# Mutating a nanobody against a Solibacillus heme oxygenase

The surface that this nanobody covered on heme oxygenase, from an unclassified Solibacillus, combined helices rich in methionine and aromatic side chains, strands bearing valine and asparagine, and largely polar loops. All effects on binding described here, like the structures themselves, were predicted by a model and not measured in a laboratory.

Target sequence: MYTVTNRILVKKGMGHKMAPAFTSGKALLNWGGFHKVEVNVCTQDEAHDEMNVMMYWDTLEQFEAWRASDDFKAAHSRGSEGSGGHGESPVISNRVVISEIVAVLA

Starting nanobody: QVQLQESGGGLVQAGGSLRLSCKASGITLEGYMVTWYRQAPGKERELVALIFGKTLRETVDSVKGRFTISRDNVQNTVYLEMNNLKPEDTAVYYCNARNLLVNVEYWGQGTQVTVSS

Residues are numbered sequentially along each chain, without an antibody numbering scheme. At the start, Phe52 and Leu56 in the nanobody's second binding loop, CDR2, lay around target Met18. In CDR3, Leu100, Leu101 and Val102 together covered target Phe22, Met55, Phe63, Trp66 and Val91. Each variant was made from, and compared with, the parent sequence, meaning the best design up to that point.

## F52Y

The CDR2 mutation F52Y was predicted to destabilize the complex severely. Binder Phe52 had rested against target Met18, Ala21 and Phe22, a nonpolar patch that may accommodate tyrosine's hydroxyl poorly. The variant could not be placed reliably on the target, so no new contacts were available to test that inference.

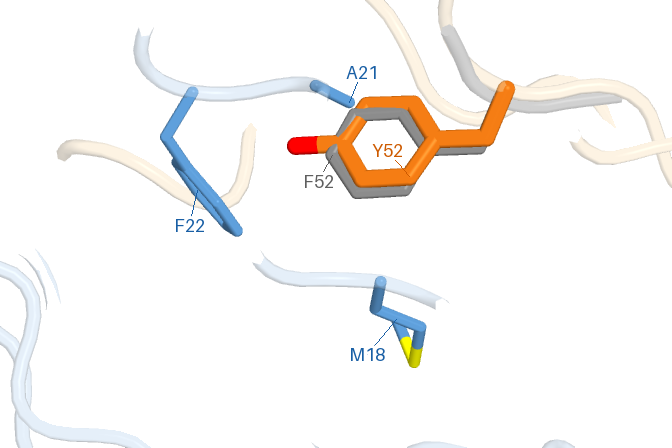
F52Y beside target Met18, Ala21 and Phe22, with the old side chain in gray, the new one in orange and target residues in blue. Here and below, any dashes link polar atoms that lie close in one sampled model; only those that persist from model to model count as bonds in the text.

## L100I/Y106P

With L100I/Y106P in CDR3, the modelled interface deteriorated sharply. Binder Leu100 had touched target Phe22 and Val91 and made a backbone hydrogen bond to Asn6, while binder Tyr106 had met target Asp71 and bonded to the backbone of Asp70. No dependable binding arrangement emerged afterward. Isoleucine and proline both restrict the backbone, so either could have distorted the loop.

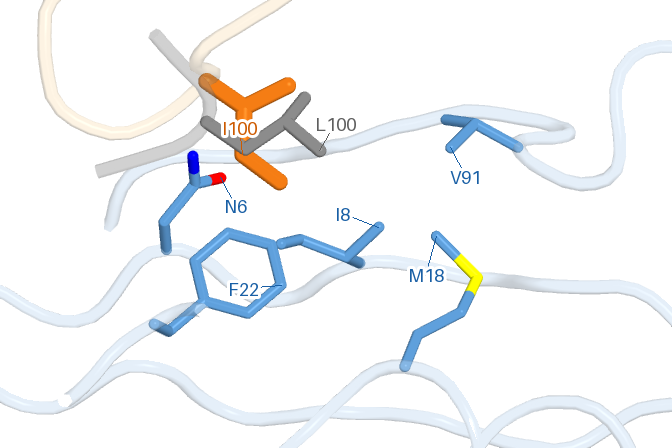
L100I with target Asn6, Phe22 and Val91.

## L56F

The L56F variant, altered in CDR2, was predicted to bind better and became the parent sequence. Leucine had contacted target Met14 and Met18; phenylalanine kept these and also reached Lys17 and Pro90. Its broad ring probably covered this mostly nonpolar surface more fully. Elsewhere, binder Met33, Tyr37 and Arg98 gained contacts with target Val91, His86 and Gly84, respectively.

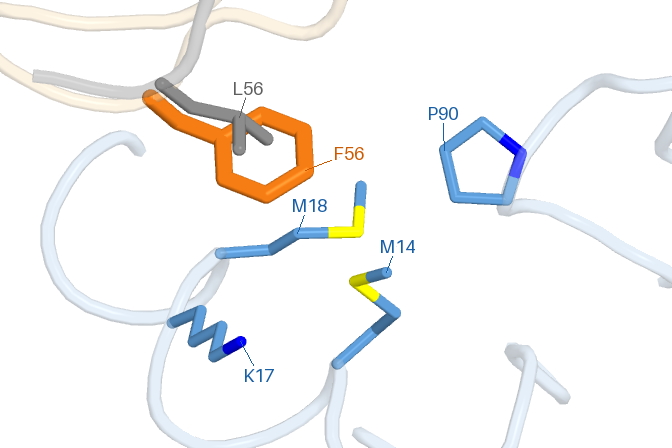
L56F among target Met14, Lys17, Met18 and Pro90.

## V102L/E105D

Together, the CDR3 mutations V102L/E105D were predicted to destabilize the complex greatly. Binder Val102 had sat against target Phe63 and Trp66, whereas leucine met Trp66, Arg67 and Asp70, and neighboring binder Leu101 lost target Met55. Shortening binder Glu105 exchanged a hydrogen bond to target His86 for bonds to Ser77 and Ser80. Poorer hydrophobic packing was a plausible cause, but the mutations' effects could not be separated.

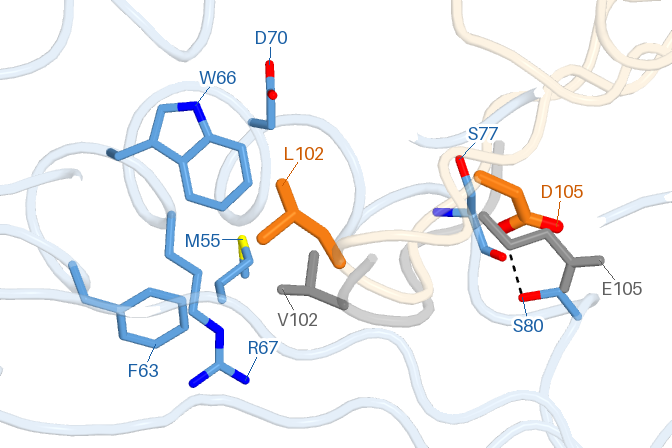
V102L/E105D with target Phe63, Trp66, Arg67, Ser77 and Ser80.

## F52Y in the presence of L56F

Repeated alongside L56F, F52Y again gave a nanobody predicted to bind far worse. Tyrosine occupied the same patch of target Met18, Ala21 and Phe22, while binder Arg98 lost its hold on target Gly84. The local contacts did not explain the decline, though burying a hydroxyl without a partner could have been costly.

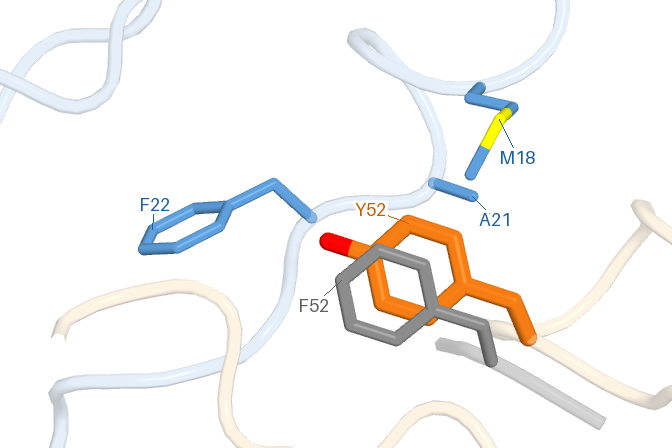
F52Y against target Met18, Ala21 and Phe22.

## E105K

Reversing a CDR3 charge with E105K made the modelled interface deteriorate. Glutamate had hydrogen-bonded to target His86, but lysine only grazed Ala74 and Ser77. Binder Tyr37 and Arg98 also lost target His86 and Gly84, suggesting that glutamate had helped hold this target loop against the nanobody.

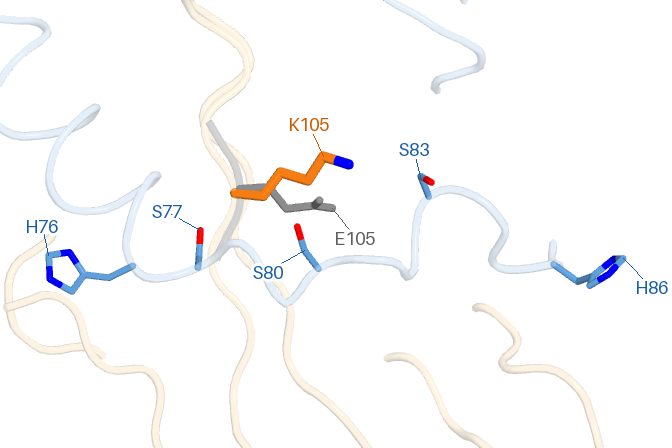
E105K near target His76, Ser77 and His86.

## R98E/Y106V

The CDR3 pair R98E/Y106V was predicted to stabilize the complex, and both mutations entered the parent sequence. Binder Arg98 had hydrogen-bonded to target Asn94 and the Gly84 backbone; glutamate instead formed a salt bridge with target Arg78. Binder Tyr106 had by then been only skimming the target, and valine made no lasting contact. Binder Asn103 also gained hydrogen bonds to target Asn6 and the Arg78 backbone. Charge pairing probably helped, although this variant isolated neither mutation.

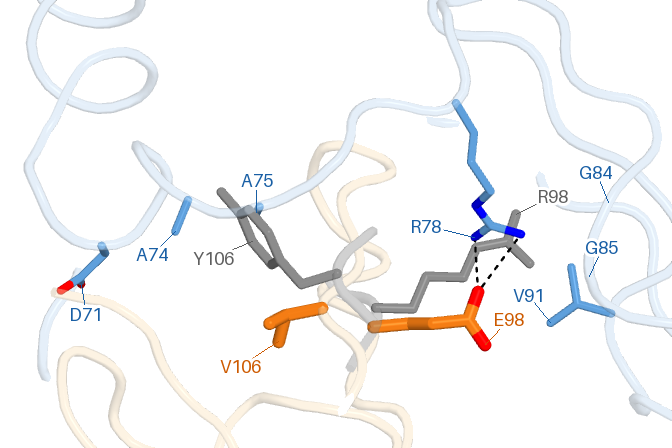
R98E/Y106V with target Asp71, Ala75, Arg78 and Gly84.

## E58I

Predicted binding stayed about the same with E58I in CDR2, so it was not retained. Glutamate had brushed target Met14, whereas isoleucine settled against Pro90. This nonpolar contact may have been offset by losses elsewhere, including the hydrogen bond from binder Glu105 to target His86.

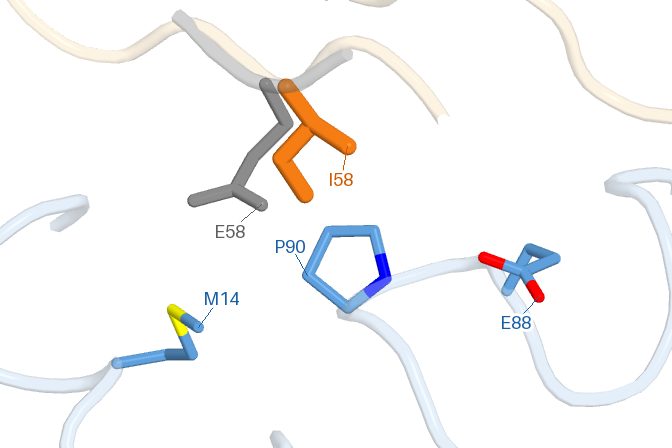
E58I near target Met14, Glu88 and Pro90.

## L101W

L101W, in CDR3, was predicted to destabilize the complex. Leucine had fitted against target Phe22, Met55 and Trp66. Tryptophan exchanged Phe22 for Asn6, Val53 and Val96, and the nanobody shifted, separating binder Phe52 from target Met18 and binder Glu98 from target Arg78. The bulky ring apparently found room at the expense of other interactions.

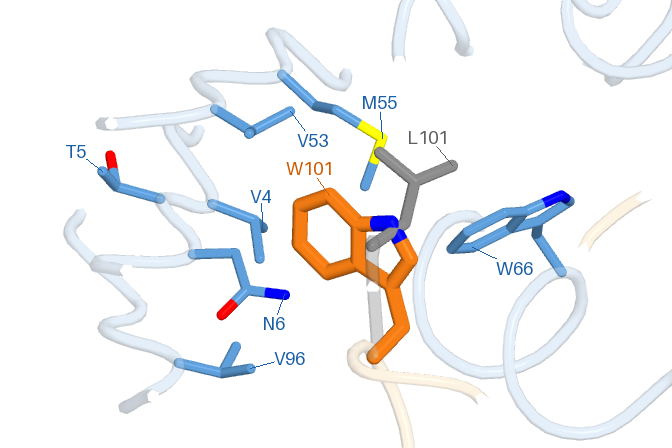
L101W among target Asn6, Val53, Met55, Trp66 and Val96.

## Y32Q

The modelled interface was essentially unchanged by Y32Q in CDR1, and the parent sequence stood. Tyrosine had only lightly touched target Asp71 and Phe72, and glutamine found no consistent partner. This peripheral ring seemed to contribute little.

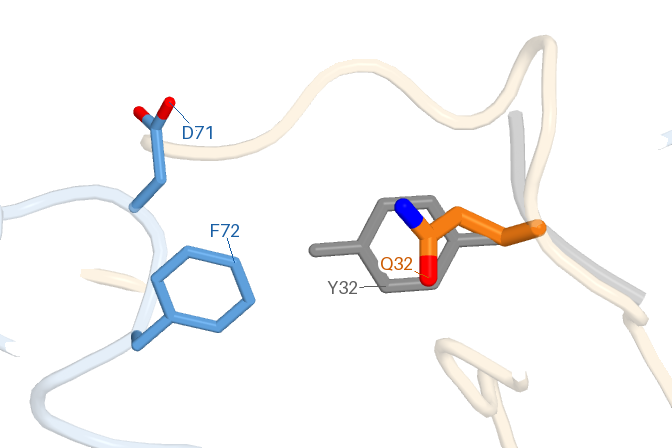
Y32Q beside target Asp71 and Phe72.

## V104D

V104D, in CDR3, made little difference to predicted binding and was not carried forward. Valine had contacted target Phe72 and Ala75; aspartate kept Phe72 and formed a salt bridge with Arg67. A charged group must shed water to pair at an interface, a cost that may have cancelled the benefit.

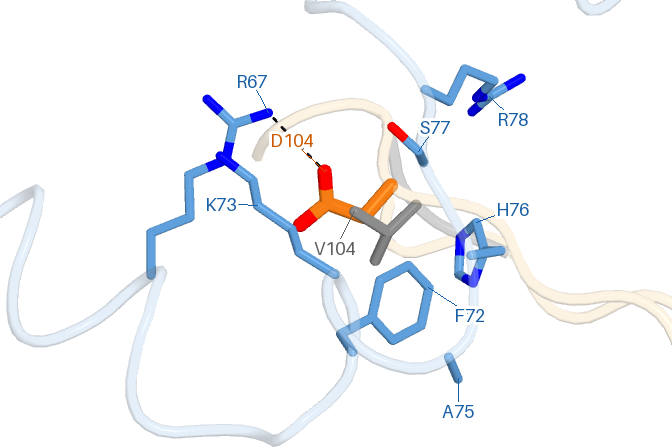
V104D with target Arg67, Phe72 and Ala75.

## E98Y

The nanobody carrying E98Y in CDR3 was predicted to bind worse. Tyrosine lay against target Arg78 and hydrogen-bonded to Asn94, but glutamate's salt bridge to Arg78 was gone. The original arginine had also bonded to target Asn94, so the comparison suggested that a negative charge mattered more here than that bond.

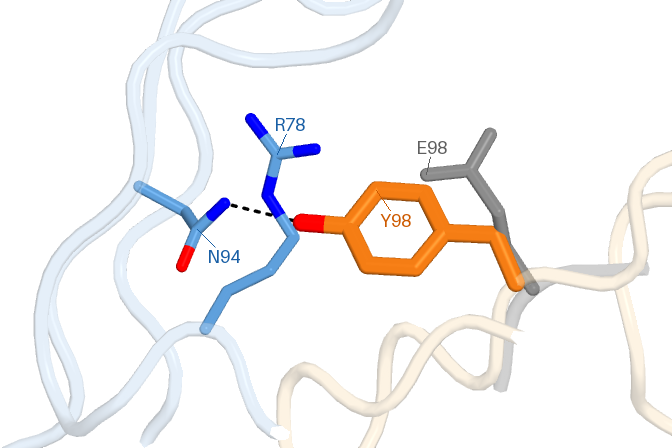
E98Y beside target Arg78 and Asn94.

## I27F/V102L

When I27F/V102L changed CDR1 and CDR3 together, the modelled interface deteriorated. Binder Ile27 had leaned on target Asp71, which phenylalanine scarcely reached. At binder position 102, leucine kept target Trp66 and Arg67 but lost Phe72. Both variants containing V102L had now fared poorly, which cast suspicion on leucine without isolating its effect.

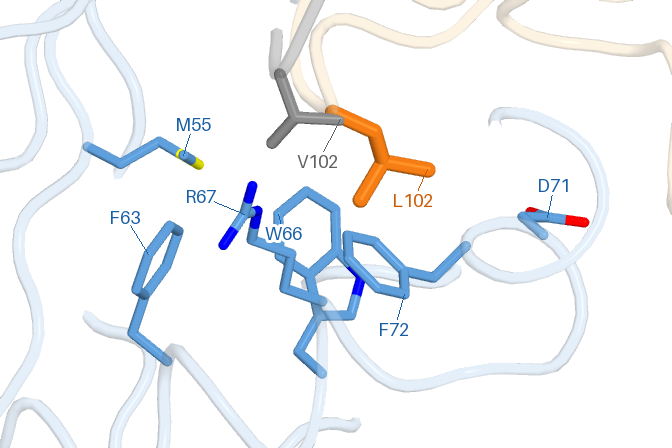
V102L among target Phe63, Trp66, Arg67 and Phe72.

## N96T

N96T, at the base of CDR3, was predicted to leave stability much as it was and was not adopted. Neither asparagine nor threonine engaged the target steadily. Indirect changes appeared to balance, as when binder Val106 gained target Ala75 while binder Trp107 lost target His86.

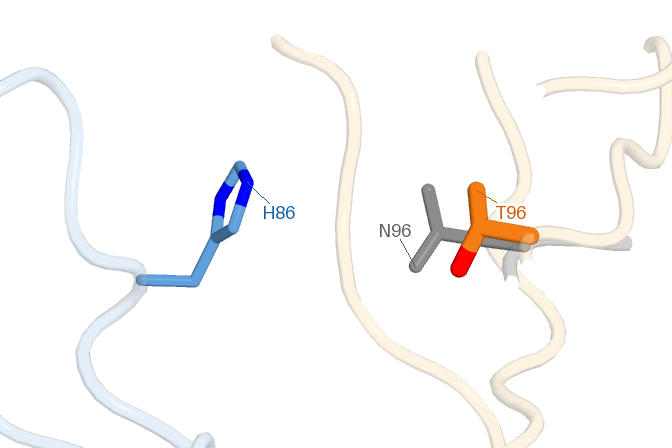
N96T with target His86.

## F52G

Removing a CDR2 side chain through F52G caused the modelled interface to deteriorate markedly. Phenylalanine had covered target Met18, Ala21 and Phe22, whereas glycine hardly reached Ala21. Binder Met33 picked up target Met18, apparently without making up the loss. Taken with F52Y, this suggested that the patch needed a side chain both large and fully nonpolar.

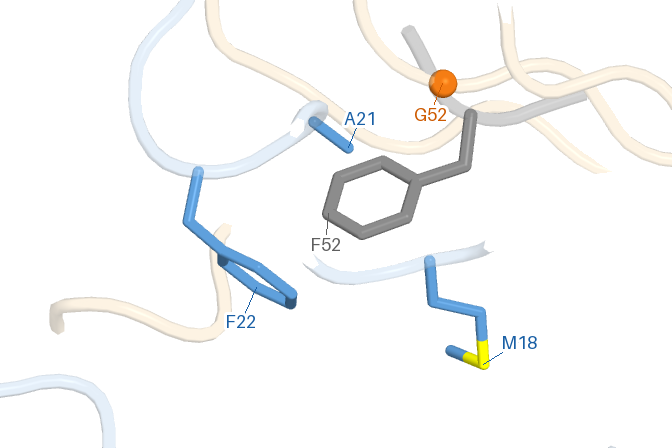
F52G beside target Met18, Ala21 and Phe22.

## N103G

Removing a CDR3 side chain through N103G improved the modelled interface, and the mutation joined the parent sequence. Asparagine's hydrogen bonds to target Asn6 and Asn94 disappeared, but the backbone bond with target Arg78 survived. Binder Glu105 gained a hydrogen bond to the backbone of target Gly79, and binder Val106 reached target Ala75. Glycine's flexibility may have let CDR3 sit more comfortably along this target loop.

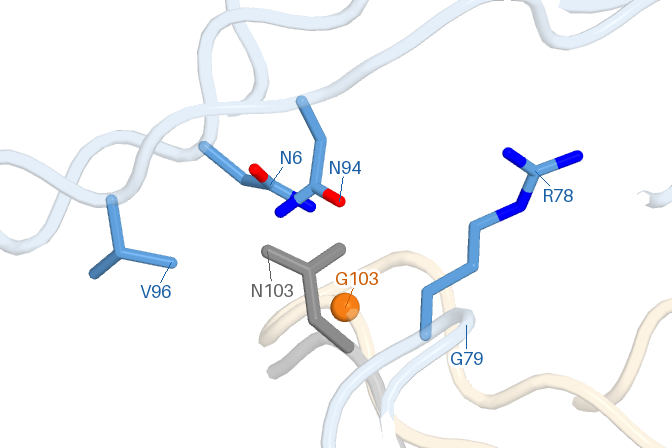
N103G with target Asn6, Arg78, Gly79 and Asn94.

## V102I

With V102I in CDR3, the nanobody was predicted to bind about equally well, and valine stayed. Both side chains contacted target Phe63, Trp66, Arg67 and Phe72. Unlike leucine, isoleucine shares valine's branching next to the backbone, which may have preserved the fit.

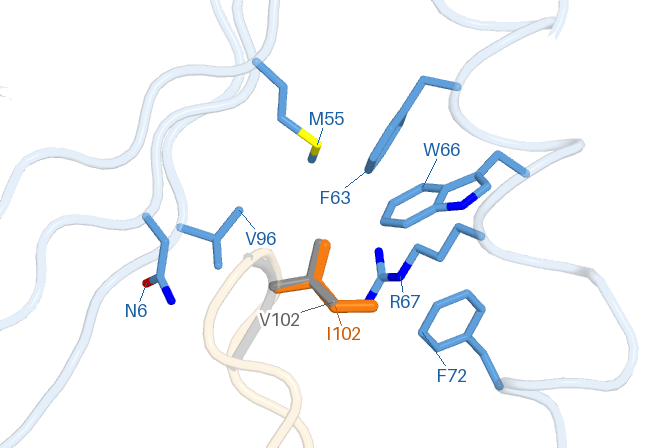
V102I among target Phe63, Trp66, Arg67 and Phe72.

## E105D

On its own, the CDR3 mutation E105D was predicted to destabilize the complex. Glutamate had lain along target Arg78, with hydrogen bonds to His86 and the backbones of His76 and Gly79. Aspartate made only glancing contact with target Phe72, Ala75 and His76, and binder Gly103 lost its backbone bond to target Arg78. Since the charge was unchanged, the shorter reach was the likely problem.

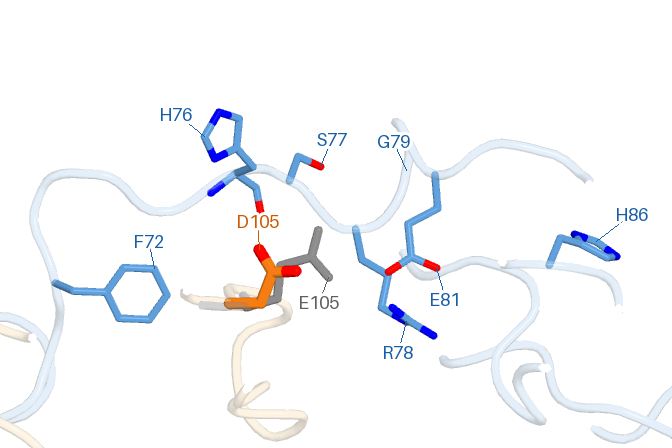
E105D near target His76, Arg78, Gly79 and His86.

## N96Q

The CDR3 mutation N96Q was roughly neutral for predicted binding and was not kept. Asparagine had lacked a steady target partner, and the longer glutamine merely brushed target His86. As with threonine, the side chain seemed too peripheral to matter much.

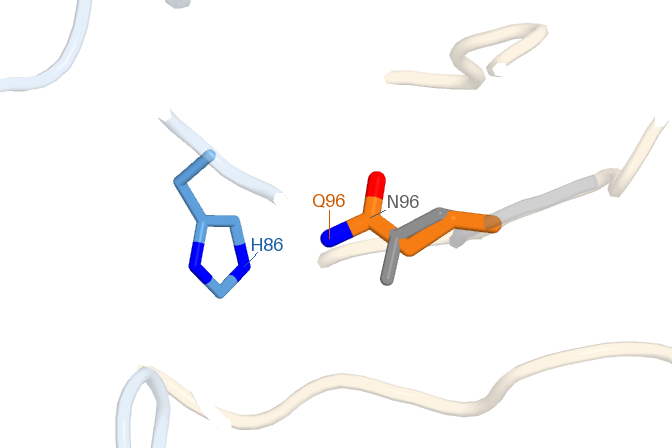
N96Q with target His86.

## The final design: L56F/R98E/N103G/Y106V

The best design overall carried L56F/R98E/N103G/Y106V. It was predicted to bind far better than the starting nanobody, and its interface was modelled with confidence.

Final sequence: QVQLQESGGGLVQAGGSLRLSCKASGITLEGYMVTWYRQAPGKERELVALIFGKTFRETVDSVKGRFTISRDNVQNTVYLEMNNLKPEDTAVYYCNAENLLVGVEVWGQGTQVTVSS

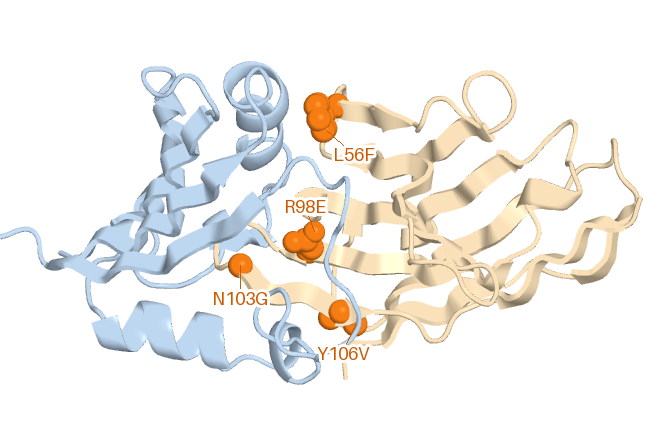
The whole final complex, with the target in pale blue, the binder in pale orange and side chains that differ from the start as orange spheres.

## What this target wants from a binder

The predictions favored phenylalanine at binder positions 52 and 56, covering the nonpolar surface around target Met14, Met18, Phe22 and Pro90. In CDR3, they favored moderately sized hydrophobic residues: Leu100 beside target Phe22 and Val91, Leu101 against target Met55 and Trp66, and valine or isoleucine at position 102 among target Phe63, Trp66 and Phe72.

Along the target loop containing Arg78, the preferred binder residues were Glu98 for a salt bridge, Gly103 for a backbone hydrogen bond with little bulk, and Glu105 for its reach toward target Gly79 and His86. Binder Val106 accompanied them, though its own contribution was never isolated. Binder positions 32, 58, 96 and 104 tolerated the mutations tried without predicted gain.

The predictions disfavored tyrosine or glycine at binder position 52, tyrosine at 98, tryptophan at 101, and lysine or aspartate at 105. I27F, L100I, V102L and Y106P also warranted caution, although each appeared only alongside another mutation.